# Design review: a nanobody against a RelE/StbE family toxin

The target was a type II toxin-antitoxin mRNA interferase toxin of the RelE/StbE family, from a Patescibacteria bacterium, possibly a single domain of it: MSYKLYLTRRVHKDLRSIPKDTKKHINKAISNLHGNPLPHNSKKIQNIDDYYRIRIRNYRIIYHFKKQIVTITIVKIQHRKDVYKNFP

The starting binder was a nanobody (VHH): QVQLVESGGGSVQAGGSLRLSCAASGVTSSINRMGWFRQAPGKQREFVAAILIVIDVKYYADSVKGRFTITRDNAKNTMYLQMDSLKPEDTAVYYCNAAKSVSEFGFEEYWGQGTQVTVSS

Computed backbone of the complex, before any changes:
């Protein structure tokens, strides 16, 4: 099964500050979600339904996945040391 | 707001090739995904290929990987699907699709009219 991938405008902004080599790994991880929405390095975010995170290098990819609507939305990408994130 | 027009469909023998085009017009500046879906008679519409435009990432359904290639011409707002090594199972109506960002978390989808691809044995 293949899932529709969307990227929020926030993600476009987040990517501008990420080094080119790390960005390649992040882009690969994002594209792979269309065929495997819950890879082994994904974890569910507590207290928020249908939200997950993947760690790639020093960054976390926050995404919404809902099987019922066959959709994955990449919500934000943030540095793992950013302990005061605005969303789960 | 966004209009999508497909072309390039037709009939071909198994093993042959076709190239589909999808021209986008209207308010296209915030389109962030373009792609192709297909629907065979009596089946649900299924994903074929897509481009995540801002990150320029292309991805494909397993059934077409290695045979189909999606590309985009930024200057003409046109997307292409090169379909090689066609099989009878590829027979379907092919639809161009685009996703446009309309708010922080909101997306609108647009669909073309569809173009028929028929692959005979």
């Amino acid at each position: 099964m293949s899932y529709k991938l969307y990227l929020t405008r926030r993600v476009h902004k987040d990517l501008r500050s990420i080094p080119k080599d790390t960005k390649k790994h992040i882009n690969k991880a994002i594209s792979n979600l269309h065929g495997n929405p819950l890879p082994h390095n994904s974890k569910k975010i507590q207290n928020i339904d249908d939200y997950y995170r993947i760690r790639i290098r020093n960054y976390r990819i926050i995404y919404h996945f809902k099987k019922q609507i066959v959709t994955i939305t990449i919500v934000k990408i943030q540095h793992r040391k950013d302990v005061y994130k605005n969303f789960p | 707001q966004v209009q999508l027009v497909e072309s390039g469909g037709g009939s071909v023998q198994a093993g042959g090739s076709l190239r589909l085009s999808c021209a986008a017009s209207g308010v296209t500046s915030s389109i962030n995904r373009m792609g192709w879906f297909r629907q065979a008679p009596g089946k649900q519409r299924e994903f074929v290929a897509a481009i995540l435009i801002v990150i320029d990432v292309k991805y494909y359904a397993d059934s077409v990987k290695g045979r189909f290639t999606i590309t985009r011409d930024n200057a003409k707002n046109t997307m292409y699907l090169q379909m090689d090594s066609l099989k009878p199972e590829d027979t379907a109506v092919y639809y161009c699709n685009a996703a446009k960002s309309v708010s922080e978390f909101g997306f609108e989808e647009y669909w073309g009219q569809g173009t028929q691809v028929t692959v005979s044995s």

The site combined target strand residues (Lys4 to Leu7, Tyr51, Thr73, Val75), helix residues (Arg9, His12, Leu15, Asn27, Ile30, Ser31, His34) and the loop residues Ser2 and Thr8. Initially, the binder's CDR1 hydrogen-bonded to the backbone of the first strand, CDR2 lay between that strand and the helices, and CDR3 covered the sheet. Framework residues contacted target Ser2, Lys4 and His34.

All structures and binding outcomes were evaluated by computer modelling, not measured. Each variant was made from the best design so far, called the template, and compared with it. Numbering runs sequentially along each chain and follows no antibody scheme.

## The first strand and its flanks

Put simply, Arg33Val, Val57Gln and Glu109Trp together were predicted to make the binder stick far less tightly. The variant could not be placed reliably on the target. In the template, CDR1 Arg33 hydrogen-bonded to the backbone of target Leu5 and lay against Tyr6, while CDR2 Val57 met target Asn27 and Ser31. CDR3 Glu109 formed a salt bridge with target Lys4 and a hydrogen bond with Tyr6. Valine and tryptophan could hardly reproduce this polar network, a plausible reason for the loss.

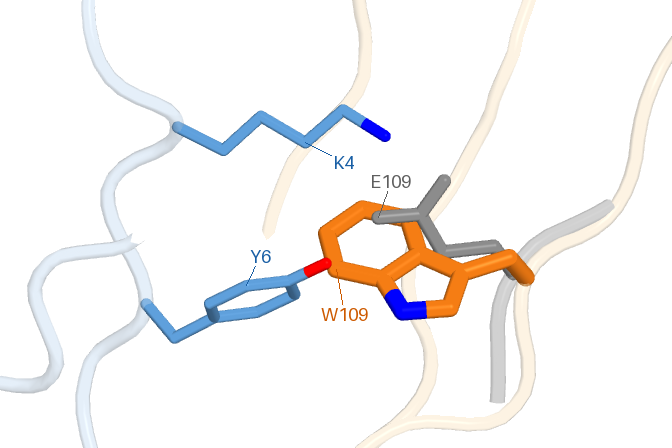
Glu109Trp near target Lys4 and Tyr6, laid onto the template's pose, with the old side chain gray, the new one orange and target residues blue. These views use one predicted model apiece and draw its polar contacts as dashes; the text counts only contacts that most of the models share.

The computed verdict on Asn32Gly with Glu109Gly was much weaker binding, and the pose became uncertain. CDR1 Asn32 had hydrogen-bonded to the backbone of target Leu7, and Glu109 had engaged target Lys4 and Tyr6. Glycine offers no side chain for either job and makes loops more flexible, so either effect may have mattered.

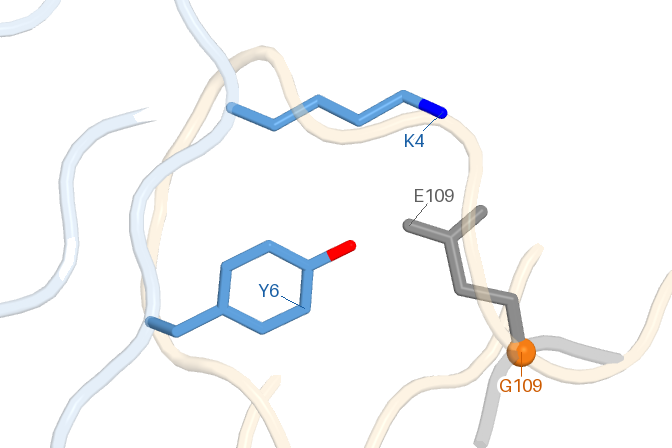
Glu109Gly near target Lys4 and Tyr6, laid onto the template's pose.

Against the target, the form carrying Tyr59Arg and Phe105Ile was predicted to perform far worse than the template. No dependable complex emerged. CDR2 Tyr59 had rested on target Leu5 and His34, and CDR3 Phe105 on target Thr8 and Val75. A flexible cation probably suited the first patch less than a flat ring did, although isoleucine's branching could also have contributed.

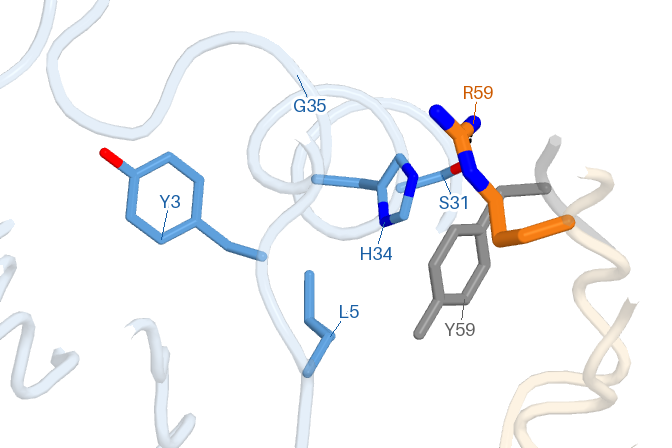
Tyr59Arg with target Leu5, Ser31 and His34.

## CDR3 across the sheet

Judged against the template, Ala99Met, Ser101Ile and Phe107Tyr conferred greatly diminished binding in the model, leaving the docking unresolved. In CDR3, Ala99 had sat against target Tyr6, Ser101 had grazed target Arg9, and Phe107 had covered target Tyr6, Leu7 and Thr73. All three substitutions added bulk, so crowding over the strand was one possible cause.

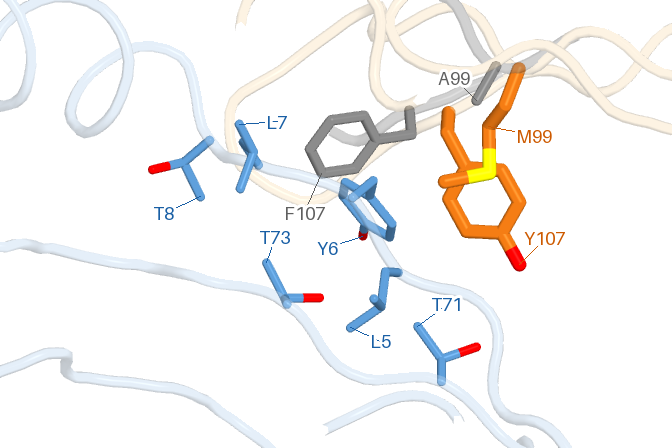
Phe107Tyr and Ala99Met with target Tyr6, Leu7, Thr8 and Thr73.

The variant with Ser101Glu and Phe105Leu seemed, by prediction, to bind more strongly than the template. Where serine had only brushed target Arg9, Glu101 lay along Thr8 and Arg9 and hydrogen-bonded to the Arg9 backbone. Leu105 made only light contact with target Thr8, Tyr51, Thr73 and Val75, in place of phenylalanine's firmer packing. Glutamate's reach and hydrogen bonding offered the likelier explanation, though neither substitution was tested alone. Both entered the template.

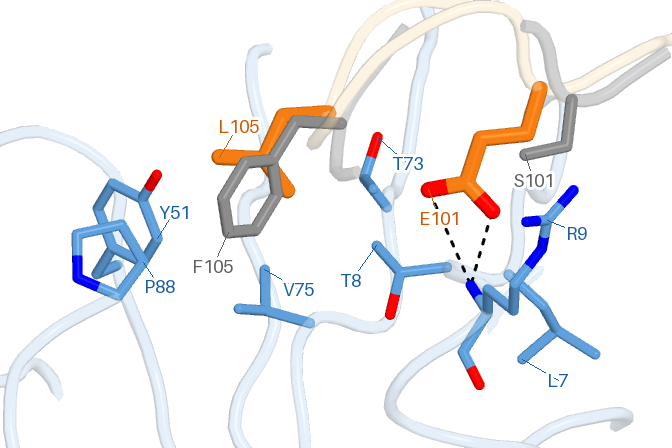
Phe105Leu and Ser101Glu with target Thr8, Arg9, Tyr51, Thr73 and Val75.

Predicted affinity for Leu52Ile with Leu105Met showed a decline from the template. CDR2 Leu52 had spanned target Leu5 and Leu7, whereas isoleucine reached only Leu7, and binder Ile55 lost its contact with target Ile30. Met105 settled against target His64, Thr73 and Val75. The poorer hydrophobic fit of CDR2 may have outweighed that closer contact, and neither substitution was kept.

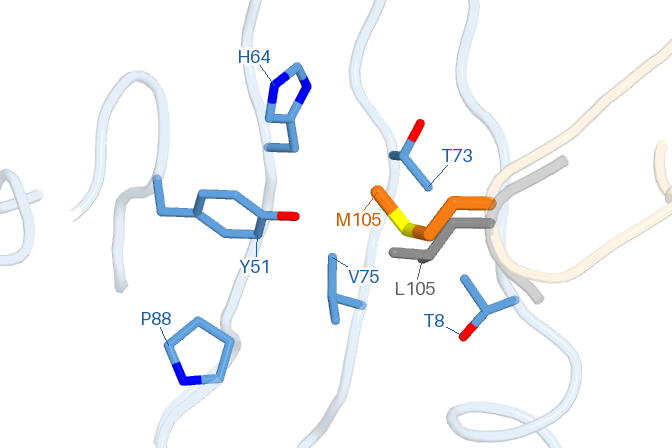
Leu105Met with target His64, Thr73 and Val75.

## CDR1, CDR2 and the helices

In short, Ser29Phe, Ser30Gly and Val54Phe were predicted to make the binder stick more tightly. CDR2 Phe54 kept valine's contact with target His12 and added a hydrogen bond to it from the binder backbone. An aromatic ring offers histidine a broader surface, which may have helped. In CDR1, position 29 had no lasting target contact before or after, and Gly30 newly skimmed target Arg9, so an effect on loop shape was also possible. All three were carried forward.

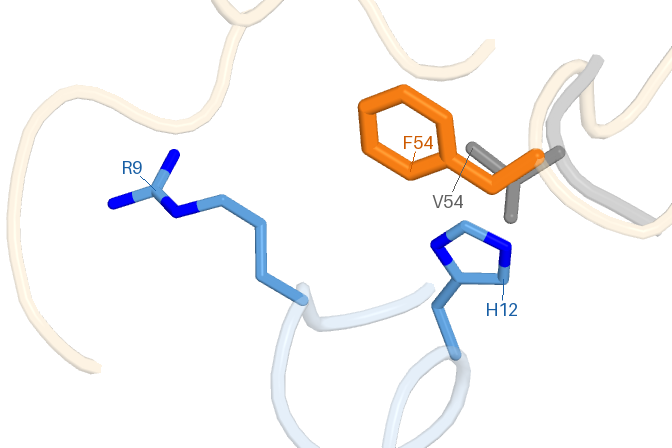
Val54Phe with target Arg9 and His12.

For Asn32Asp with Gly106Lys, the computed verdict was improved binding. Position 32 changed partners: asparagine had bonded to the backbone of target Leu7, while aspartate touched and hydrogen-bonded to target His12. A carboxylate is a good acceptor for a histidine NH, which may explain the gain. CDR3 position 106 stayed clear of the target as either residue, and binder Ile55 shifted from target Leu15 to Asn27. The pair joined the template.

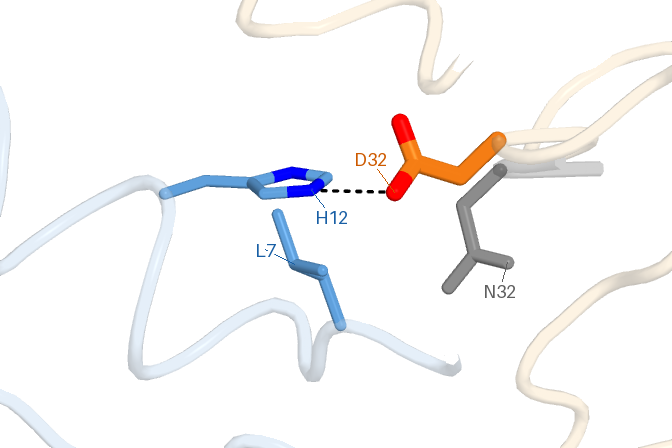
Asn32Asp with target Leu7 and His12.

The form with Ile55Glu, Tyr59Leu and Ser103Gln was predicted to perform far worse against the target than the template, and its placement was uncertain. Ile55 had nestled against target Leu7 and Asn27, Tyr59 against target Leu5 and His34, and CDR3 Ser103 had just reached target Arg9. Putting a charge beside Leu7 while removing the ring at 59 probably undermined the largely nonpolar face of CDR2.

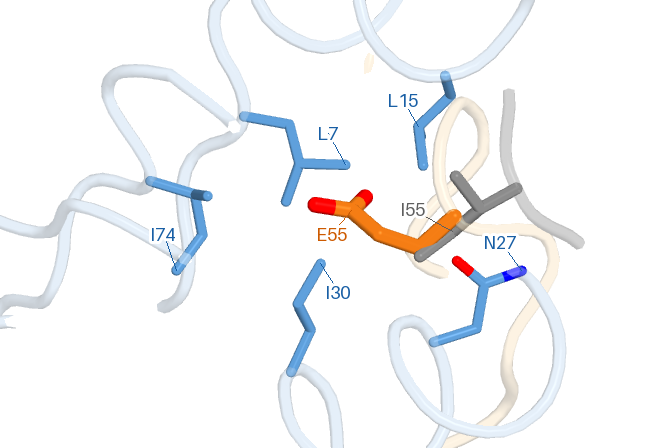
Ile55Glu near target Leu7, Leu15, Asn27 and Ile30, laid onto the template's pose.

## The strand edge, Arg9 and Val75

Relative to the template, Arg33Asp with Leu105Ile conferred sharply diminished predicted binding, without a trustworthy pose. Arg33 had bonded to the backbone of target Leu5, and Leu105 by now rested on target Val75. Aspartate is much shorter than arginine and lacks its side-chain donors. Isoleucine at 105 had also appeared in an earlier large loss, however, so both remained suspect.

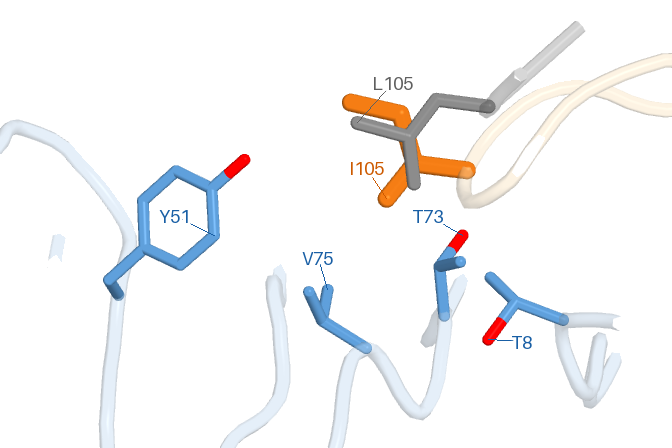
Leu105Ile near target Thr8, Tyr51, Thr73 and Val75, laid onto the template's pose.

It appeared from the modelling that the variant with Phe54Val and Glu101Gln bound less strongly than the template. Val54 still touched target His12, but binder Asp32 lost both its hydrogen bond and its packing there. Gln101 kept the hydrogen bonds with target Arg9 yet no longer lay against it. Binder Phe107 also left target Thr8, while Ile55 regained target Leu15. The ring at 54 may have supported the arrangement around His12, and the charge at 101 may have drawn Arg9 close. Both substitutions were dropped.

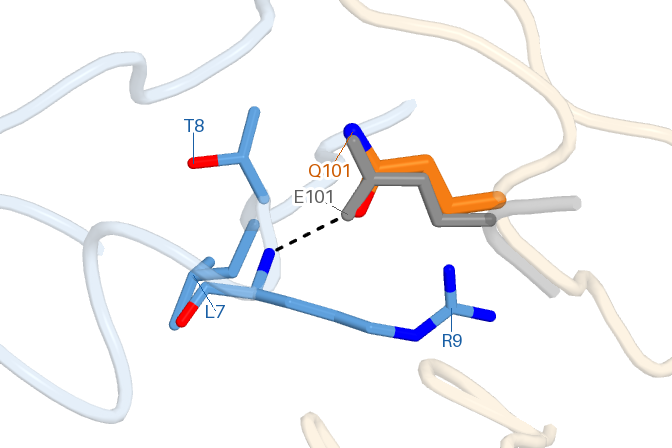
Glu101Gln with target Leu7, Thr8 and Arg9.

With Leu52Val, Glu101Leu and Leu105Tyr, predicted affinity fell steeply from the template's, and no clear binding mode was found. Valine was probably too short to span target Leu5 and Leu7 as Leu52 had. Leucine at 101 could not supply glutamate's side-chain hydrogen bond to the target Arg9 backbone, and tyrosine brought a larger, more polar group to the position facing target Val75.

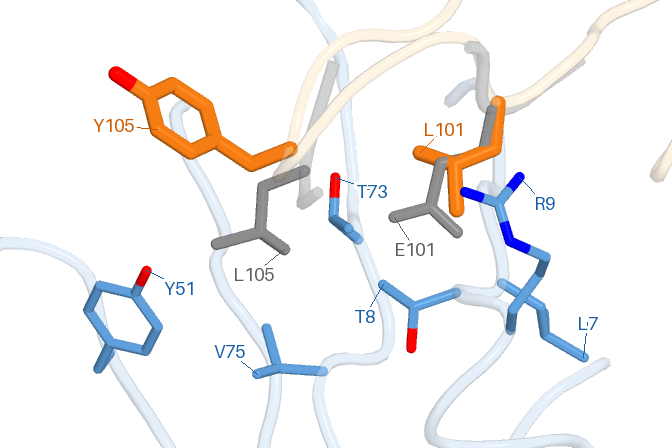
Leu105Tyr and Glu101Leu near target Thr8, Arg9, Tyr51 and Val75, laid onto the template's pose.

## Around Leu5, Leu7 and Lys4

Simply put, Leu52Ile with Ile55Pro was expected to make the binder stick far less tightly. The model could not settle on a complex. Both original side chains had contacted target Leu7, with Leu52 also reaching Leu5 and Ile55 reaching Asn27. Isoleucine at 52 had previously accompanied a milder loss, so proline may have compounded a poor fit by constraining the CDR2 backbone.

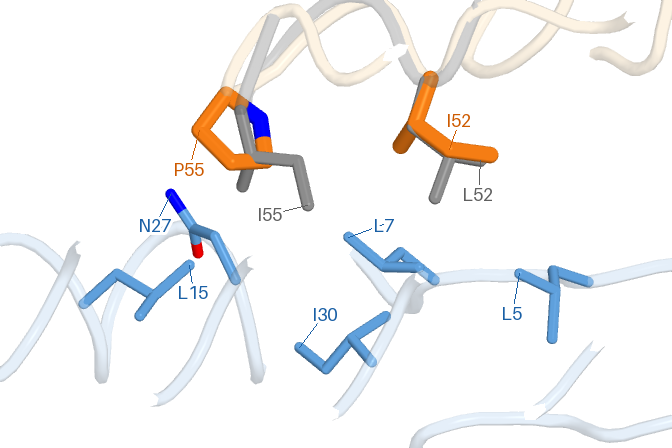
Ile55Pro and Leu52Ile near target Leu5, Leu7 and Asn27, laid onto the template's pose.

The computed verdict on Asp32Ile, Ile55Thr and Leu105Arg was worsened binding. Ile32 lay against target Tyr6, giving up aspartate's hydrogen bond to His12. Thr55 touched target Leu15 instead of Leu7 and Asn27, while Arg105 retained the contact with target Val75. Elsewhere, binder Phe37, Glu101 and Phe107 lost their packing against target Lys4, Arg9 and Thr8, respectively. The interface appeared to have loosened broadly, and the template was retained.

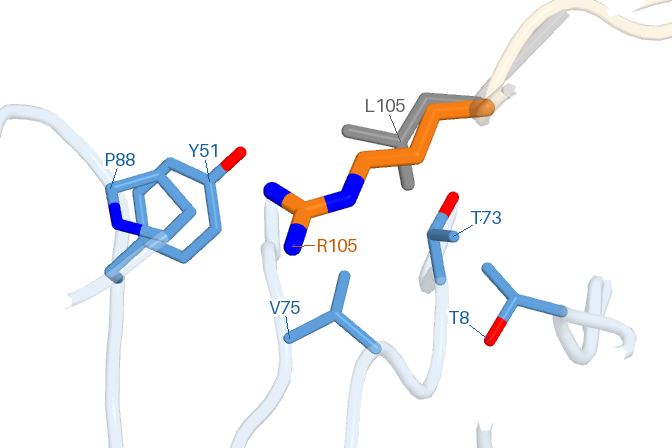
Leu105Arg with target Thr8, Tyr51, Thr73 and Val75.

Against the target, the form combining Arg33Val, Val57Ser and Glu109Trp performed far worse than the template in the prediction, with no credible docking. It removed the side chains that had bonded to the target Leu5 backbone, Lys4 and Tyr6, and shrank the one facing target Asn27 and Ser31. The result echoed the first variant despite a different residue at 57, pointing toward the shared substitutions without clearing position 57.

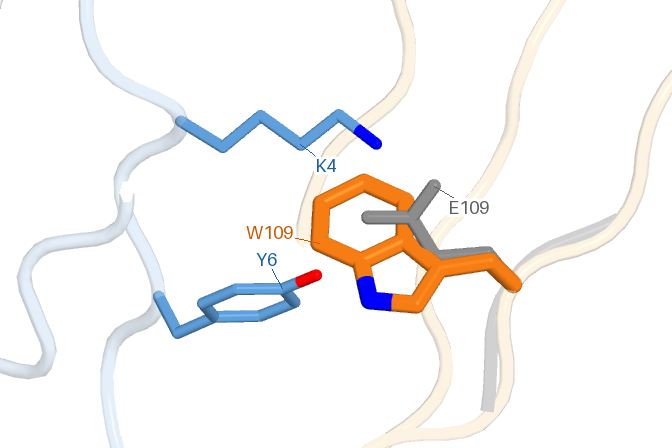
Glu109Trp near target Lys4 and Tyr6, laid onto the template's pose.

Judged against the template, Leu52Val, Val57Ile and Glu101Asp conferred much weaker modelled binding and left the pose in doubt. Although chemically conservative, they shortened the side chain spanning target Leu5 and Leu7, enlarged the one against target Asn27 and Ser31, and pulled in the carboxylate that had reached the target Arg9 backbone. Side-chain length seemed to matter at one or more of these positions.

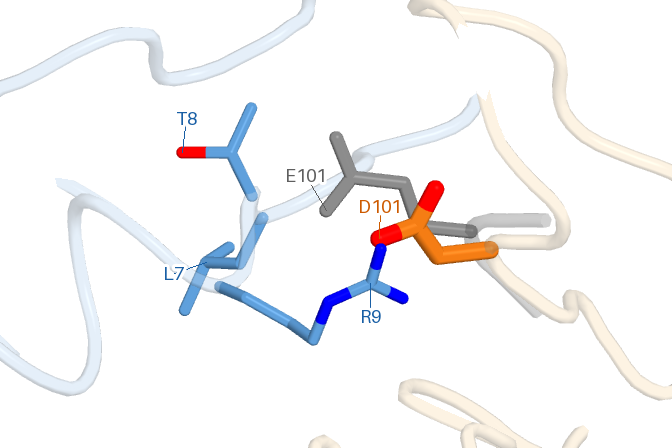
Glu101Asp near target Leu7, Thr8 and Arg9, laid onto the template's pose.

The variant with Leu52Pro and Glu109Leu seemed, by computation, to bind far less strongly than the template, and could not be positioned with any certainty. Proline was unlikely to cover target Leu5 and Leu7 as leucine had, and Leu109 could neither pair with target Lys4 nor hydrogen-bond through its side chain to Tyr6.

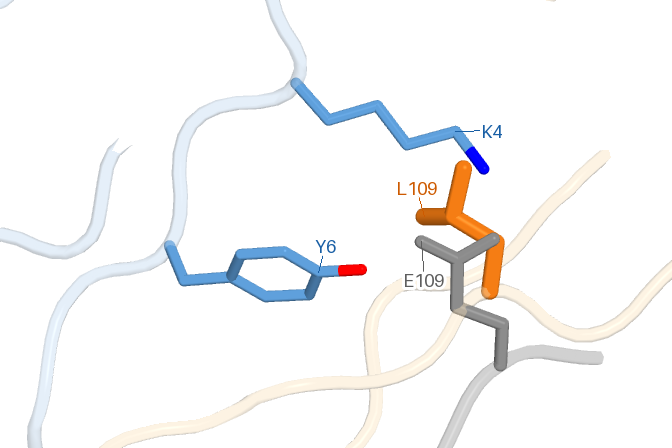
Glu109Leu near target Lys4 and Tyr6, laid onto the template's pose.

## The resulting interface

The best design overall carried Ser29Phe, Ser30Gly, Asn32Asp, Val54Phe, Ser101Glu, Phe105Leu and Gly106Lys. It was predicted to bind far better than the starting nanobody, with a confidently modelled interface.

Its sequence was: QVQLVESGGGSVQAGGSLRLSCAASGVTFGIDRMGWFRQAPGKQREFVAAILIFIDVKYYADSVKGRFTITRDNAKNTMYLQMDSLKPEDTAVYYCNAAKEVSELKFEEYWGQGTQVTVSS

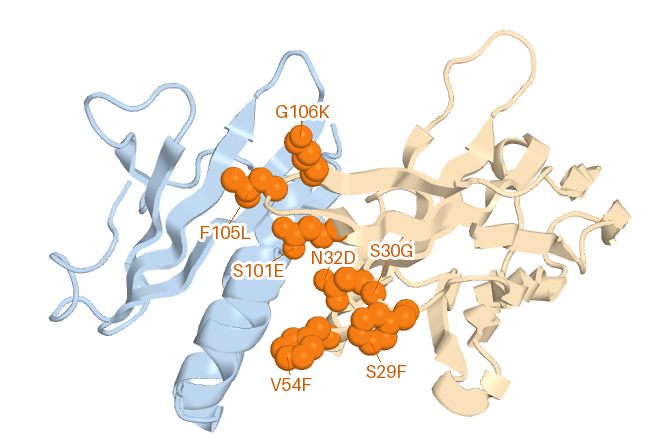
The whole final complex, with the target pale blue, the binder pale orange and the side chains that differ from the start shown as orange spheres.

Because substitutions always came in groups, the preferences at individual positions remained inferences. The predictions favored polar anchors along the target's first strand: Glu109 for target Lys4 and Tyr6, and Arg33 for the target Leu5 backbone. Every variant that replaced either fared far worse. They also favored a closely fitting, largely nonpolar surface, with Leu52 across target Leu5 and Leu7, Ile55 against Leu7 and Asn27, Val57 against Asn27 and Ser31, and Tyr59 between Leu5 and His34. Over the sheet, the best design kept a small Ala99 and an aromatic Phe107 at target Tyr6, with Leu105 on target Val75.

At the nearby helix, the predictions favored an acceptor and a ring, Asp32 and Phe54, around target His12, and the long acidic Glu101 beside target Thr8 and Arg9. They weighed against removing the strand's polar partners, putting beta-branched residues or proline at 52, placing polar residues or proline at 55, and shortening or neutralizing the glutamate at 101.